Client: The binder covers a surface of loops, strands and helix on an isochorismatase-like domain-containing protein from Pseudomonadota.

The target is: MLLRVDDARAFVFDPRGRVESAATPLAPRRPRLDGLRLGVLDNSKWNANKLLRGAVAALGERFAFGAVSYYVKHSFSKDAAPELIERIATECDILLTAIGDCGSCCSCCVRDSIALERRGLAAACIITTEFARETELTRAALGMPALQPVVIDHPVSSITAEEVAARVRQIEAQAVAVWTGAEATARG

The starting minibinder is: GLTEEQLKEIAKAVVRSKENLEDYLTEDGELEFTIIYESPEDGRQFVVSVRADEDEDGNLDVKGAQIWDKEDEEWYELPYLKVKR

Here is the predicted structure of the unmutated complex.
Amino acid sequence: MLLRVDDARAFVFDPRGRVESAATPLAPRRPRLDGLRLGVLDNSKWNANKLLRGAVAALGERFAFGAVSYYVKHSFSKDAAPELIERIATECDILLTAIGDCGSCCSCCVRDSIALERRGLAAACIITTEFARETELTRAALGMPALQPVVIDHPVSSITAEEVAARVRQIEAQAVAVWTGAEATARG
Amino acid sequence: GLTEEQLKEIAKAVVRSKENLEDYLTEDGELEFTIIYESPEDGRQFVVSVRADEDEDGNLDVKGAQIWDKEDEEWYELPYLKVKR
Repeated sequence: MLLRVDDARAFVFDPRGRVESAATPLAPRRPRLDGLRLGVLDNSKWNANKLLRGAVAALGERFAFGAVSYYVKHSFSKDAAPELIERIATECDILLTAIGDCGSCCSCCVRDSIALERRGLAAACIITTEFARETELTRAALGMPALQPVVIDHPVSSITAEEVAARVRQIEAQAVAVWTGAEATARG
Repeated sequence: GLTEEQLKEIAKAVVRSKENLEDYLTEDGELEFTIIYESPEDGRQFVVSVRADEDEDGNLDVKGAQIWDKEDEEWYELPYLKVKR
């Protein structure tokens, strides 16, 4: 449905009334992460691997996952293959995926996350500040407005190793909050 | 695992085989793509991610290449590499 009438000046044109009818709830949140099987979906965009592996290393210092499985997409501008989605859904309990730092890759990361939420996985999708608004619009259009992204600073592709490490430090608390359903703590 | 020389040959082959480079321009004018590369020697497959710019002479400045080897379950990374076309 390619409805471009987003003005809510009349009740007939209320975008919420026309779009909300298909809203899908999130998969159950997981209040305890120890023992869970963590799926890590790398969209193969530049630096996604460093972000993901750094975040997994940090999480591993706090949580004892039952397994951590790493999956690599063959294109960041296409949805994950149905077979890959099925494998992850079978093998994992929660998802971490990266990176949405361009228009097409952000949309695909959000779609992949929603596909896995629909299969029962709590999904943490890493996107950059430049694409927070696009993520908002995409999750609403796909019928899962409750999906909470992990938001890190932009850019991620043309930065130094030290800057990548700084981005990694932005991931852990947000991902935990997404998976557990707790509010992200902004103490500082 | 793969040697640095093997990684360079994979990256060069991928870059030289790529057609219609304009299809891979990002909004910032950089070329960025990911592709499955199959080695002609043994049929082994790699996922190859490339960031590149085209210089004034039409050559590609590969700013980086990352190669996923499914057998090793590891990303290998190459720094800057100039590829003449």

Consultant: All structures and binding effects here are computed, not measured, and may be mistaken. Each step is compared with the incumbent, the best design so far.

Client: Does binding rise after changing binder glutamate 32 to tryptophan? The glutamate lies against target Lys45 in a salt bridge.

Consultant: No, it is predicted to fall. No reliable binding arrangement emerges, perhaps because the charge pairing is lost.

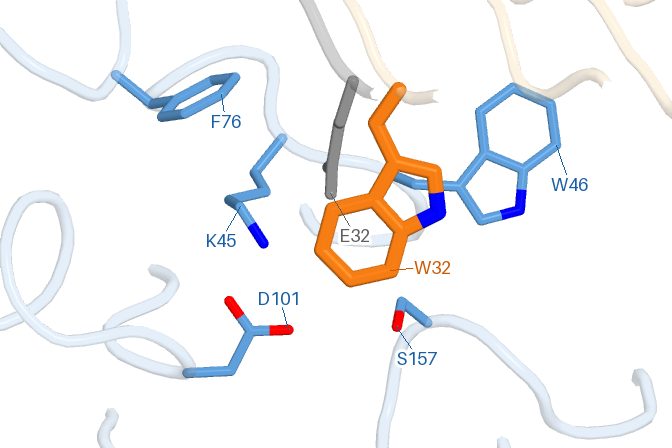
Glutamate 32 to tryptophan, with the old side chain gray, the new orange, and target residues including Lys45 and Trp46 blue. Dashes in these pictures mark polar contacts in a single prediction; the text goes by what most predictions agree on, which may be fewer bonds.

Client: Good or bad for binding: glutamine 66 to leucine? The glutamine rests on target Trp46 and hydrogen-bonds to Asn49.

Consultant: Bad, by prediction. The binder's placement becomes uncertain, plausibly because leucine cannot make that hydrogen bond.

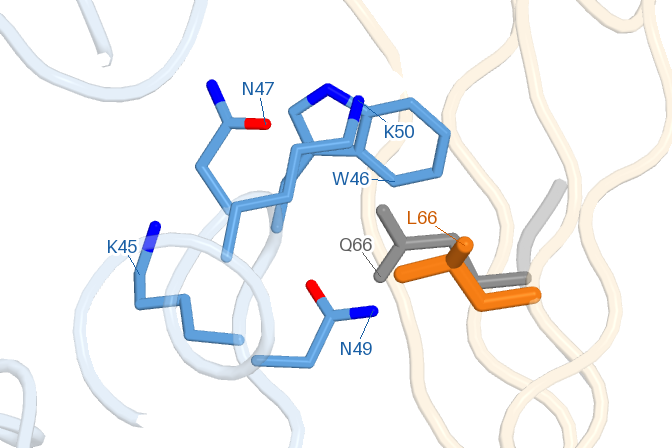
Glutamine 66 to leucine, beside target Trp46 and Asn49.

Client: Glycine 64 just grazes target Trp46. With glycine 64 to phenylalanine, is the binder less sticky?

Consultant: Yes, far less in the model, with no convincing fit. There is probably no room for a ring.

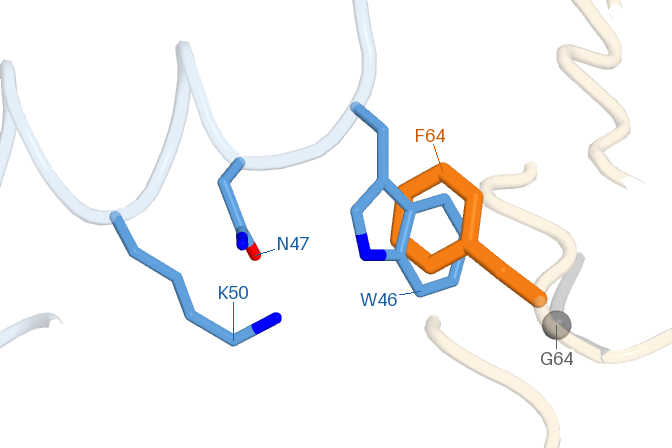
Glycine 64 to phenylalanine, overlaid on the incumbent's pose near target Trp46, Asn47 and Lys50.

Client: What's the verdict on alanine 65 to isoleucine? The alanine only brushes target Trp46.

Consultant: Neutral: predicted binding is about unchanged, and alanine stays. Isoleucine also only brushes Trp46, so its bulk seems to add little.

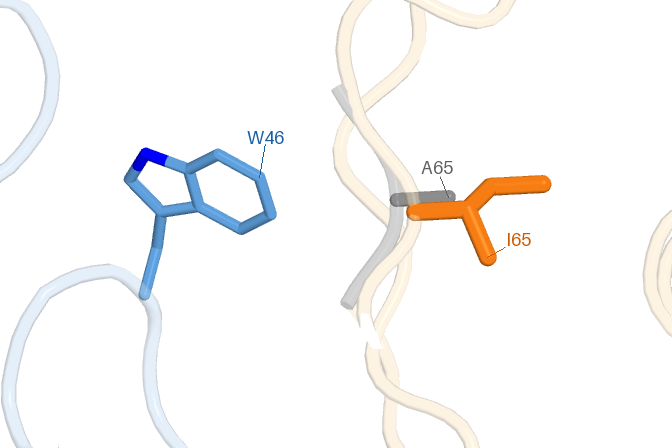
Alanine 65 to isoleucine, near target Trp46.

Client: Would glutamine 66 to histidine, at the contact with target Trp46 and Asn49, tighten or loosen the grip?

Consultant: Loosen it greatly, the prediction says, leaving no dependable pose. Histidine can hydrogen-bond, but its ring probably cannot match glutamine's geometry.

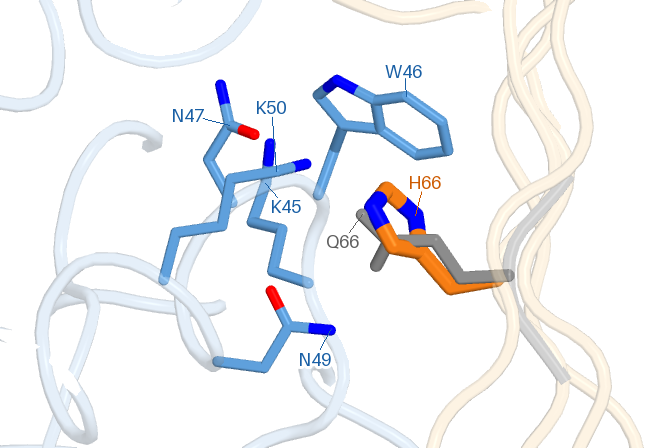
Glutamine 66 to histidine, overlaid on the incumbent's pose near target Trp46 and Asn49.

Client: Does binding rise after glutamine 66 to methionine, at that same contact?

Consultant: No, computed binding falls, and the docking is uncertain. Methionine is flexible but lacks the amide, suggesting that reach alone is insufficient.

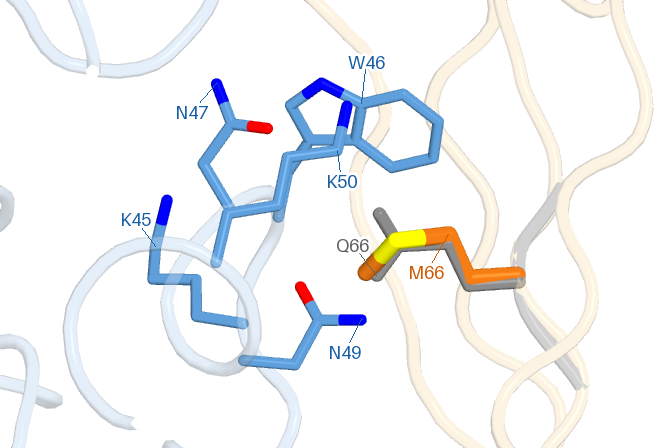
Glutamine 66 to methionine, beside target Trp46 and Asn49.

Client: Arginine 51 leans on target Trp46. Is arginine 51 to isoleucine good or bad?

Consultant: Good for predicted binding, and this variant replaces the start as incumbent. Isoleucine keeps the Trp46 contact, and a compact hydrophobic group likely suits that ring better here than a long, charged one.

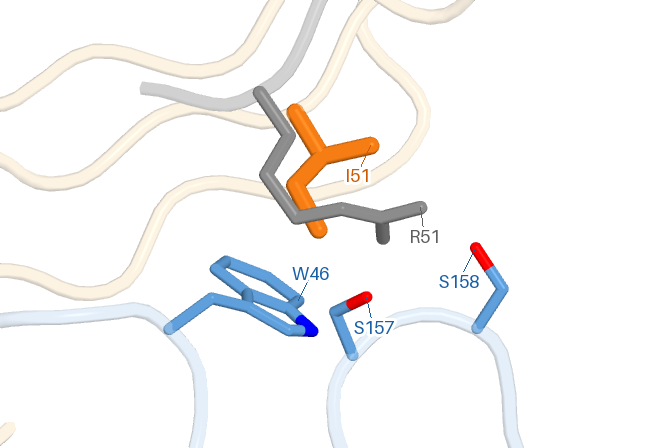
Arginine 51 to isoleucine, with target Trp46, Ser157 and Ser158.

Client: Gln66 now hydrogen-bonds to target Asn47 as well as Asn49, still touching Trp46. Does glutamine 66 to histidine make this incumbent less sticky?

Consultant: Yes, much less, as modelled. Again no trustworthy pose appears, which suggests histidine cannot reproduce the amide's network.

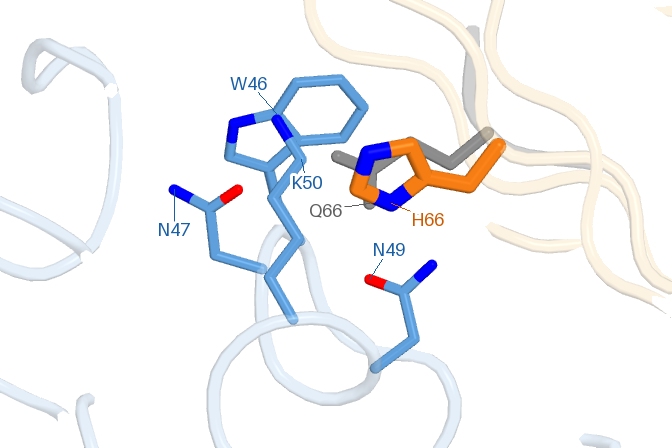
Glutamine 66 to histidine, with target Trp46, Asn47 and Asn49.

Client: What's the verdict on glycine 64 to methionine, where glycine scarcely meets target Trp46?

Consultant: Unfavourable, with far weaker predicted binding and no settled placement. Both a flexible chain and a ring fare badly, so space is probably tight.

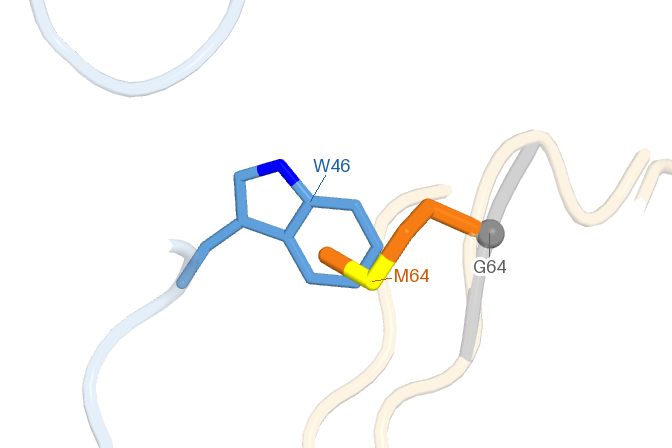
Glycine 64 to methionine, overlaid on the incumbent's pose near target Trp46.

Client: In this incumbent, Ser49 lightly touches target Ser44, Lys45 and Trp46. Would serine 49 to valine tighten or loosen the grip?

Consultant: Loosen it sharply, by prediction. Valine presses against Ser44 and Trp46, while binder Trp75 loses its contact with Ser44. A branched, nonpolar group may crowd a loop better suited to a small hydroxyl.

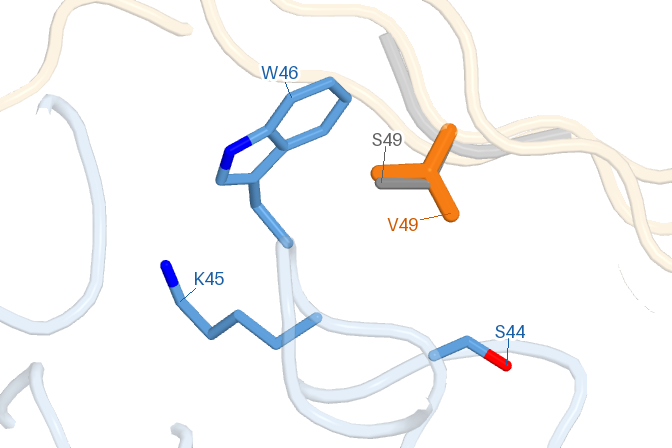
Serine 49 to valine, beside target Ser44, Lys45 and Trp46.

Client: Binder Lys70 sits in a loop with no steady target contact. Does binding rise after lysine 70 to glutamate?

Consultant: Yes, it is expected to rise, and the substitution joins Ile51 in the incumbent. Glutamate gains a hydrogen bond to target His74, the likely source of the benefit.

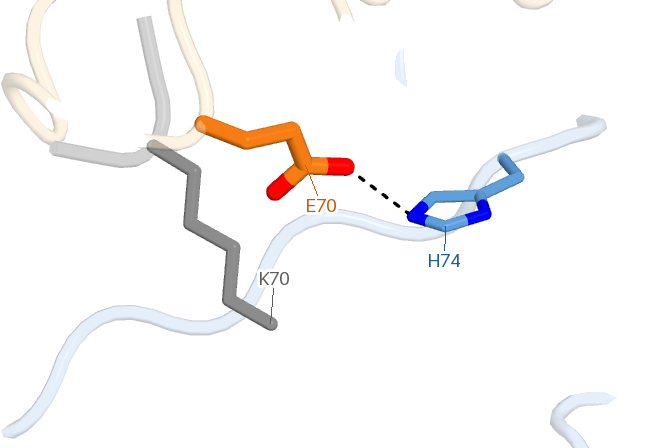
Lysine 70 to glutamate, near target His74.

Client: Good or bad: isoleucine 35 to aspartate, at a strand position without lasting target contact?

Consultant: Good, according to the prediction, so it is carried forward too. Aspartate makes no lasting contact either, so the contacts do not explain the gain.

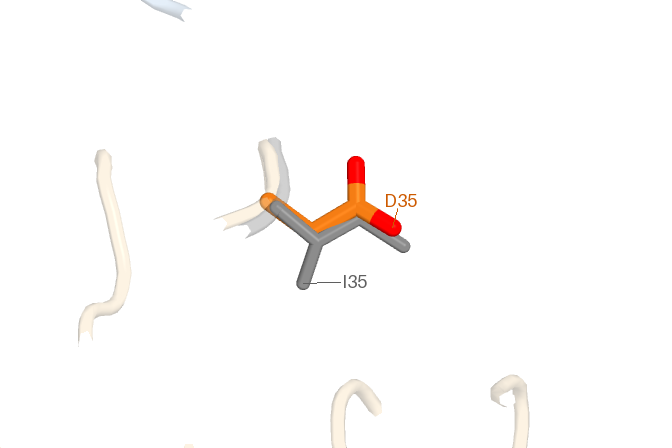
Isoleucine 35 to aspartate, with no target residue close enough to draw.

Client: Neighbouring Ile36 sits against target His74. With isoleucine 36 to proline, is the binder less sticky?

Consultant: No, about equally sticky in the model, and isoleucine stays. Proline still meets His74, and binder Thr34 gains packing against target Ser44, possibly offsetting proline's usual cost in a strand.

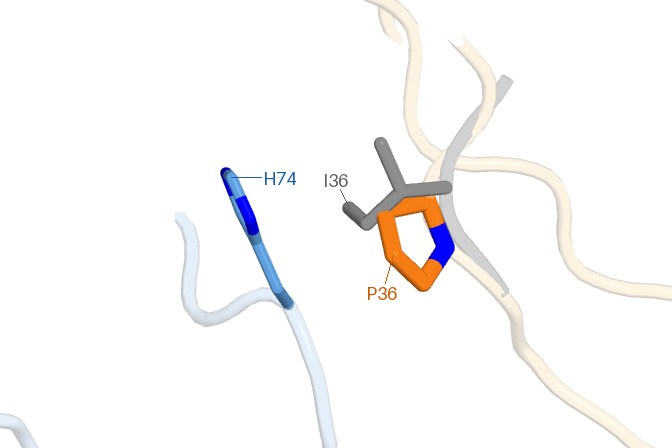
Isoleucine 36 to proline, beside target His74.

Client: What's the verdict on alanine 65 to leucine, at that glancing contact with target Trp46?

Consultant: Unfavourable, with weaker computed binding. Leucine hardly reaches Trp46 either. Binder Thr34 gains packing against target Ser44, but Gln66 loses its hydrogen bonds to target Asn47, and Trp75 its packing against target Asp42. Since isoleucine is tolerated in the starting design, leucine's shape may be what unsettles its neighbours.

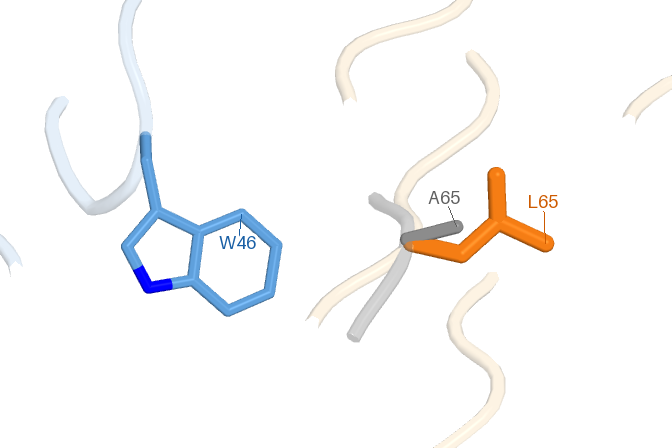
Alanine 65 to leucine, near target Trp46.

Client: Would isoleucine 51 to lysine, where isoleucine rests on target Trp46, tighten or loosen the grip?

Consultant: Loosen it, the model suggests. Lysine keeps the Trp46 contact and hydrogen-bonds to the backbone of target Ser157, but binder Glu30 and Gln66 lose their bonds to target Ser158 and Asn47, respectively. As with arginine, a long, positive side chain seems less suitable here.

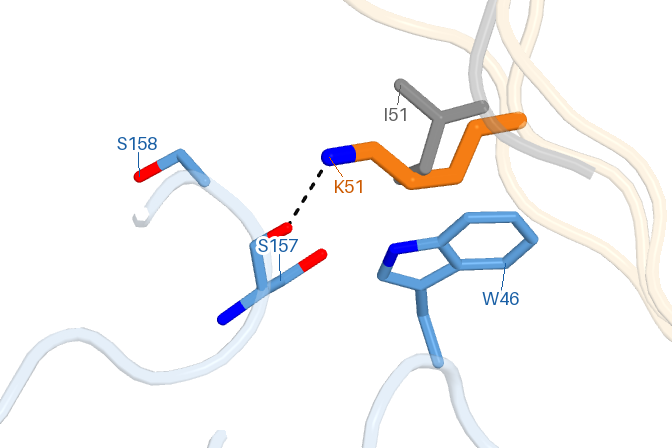
Isoleucine 51 to lysine, with target Trp46, Ser157 and Ser158.

Client: Which design ranks highest overall?

Consultant: The one combining arginine 51 to isoleucine, lysine 70 to glutamate and isoleucine 35 to aspartate. Its predicted binding is far better than the start's, and its interface is confidently modelled.

Its sequence is: GLTEEQLKEIAKAVVRSKENLEDYLTEDGELEFTDIYESPEDGRQFVVSVIADEDEDGNLDVKGAQIWDEEDEEWYELPYLKVKR

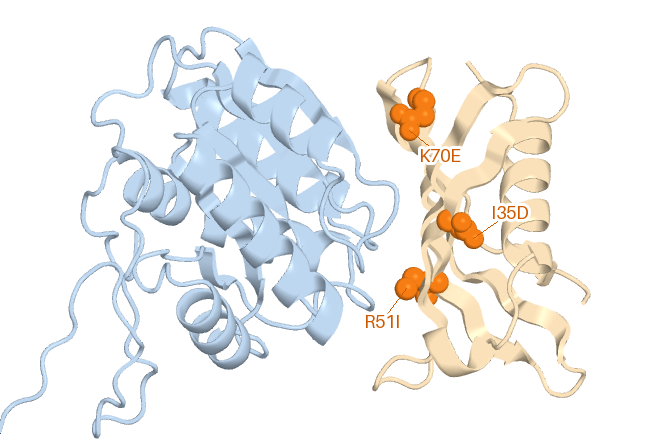
The final complex, with the target pale blue, the binder pale orange and the side chains that differ from the start as orange spheres.

Client: What does this target want from a binder?

Consultant: The predictions favour a sheet covering the target loop from Ser44 to Asn47. There the binder offers hydrophobic Ile51 against Trp46, the Gln66 amide to Asn47 and Asn49, and small, polar Thr34 and Ser49 to the loop's backbone. Alongside, aromatic Trp68 and Trp75 cover target Tyr70 and Val72, while nonpolar Ile36 and Val47 meet target His74.

Acidic side chains complete the interface: binder Glu32, Glu74 and Glu77 pair with target Lys45, Arg53 and Lys50, respectively, and Glu70 hydrogen-bonds to target His74. Aspartate is favoured at binder position 35, for reasons that remain unclear.

The predictions argue against bulk at binder position 64, valine at 49, leucine at 65, tryptophan at 32, positive charge at 51, and trading Gln66 for leucine, methionine or histidine.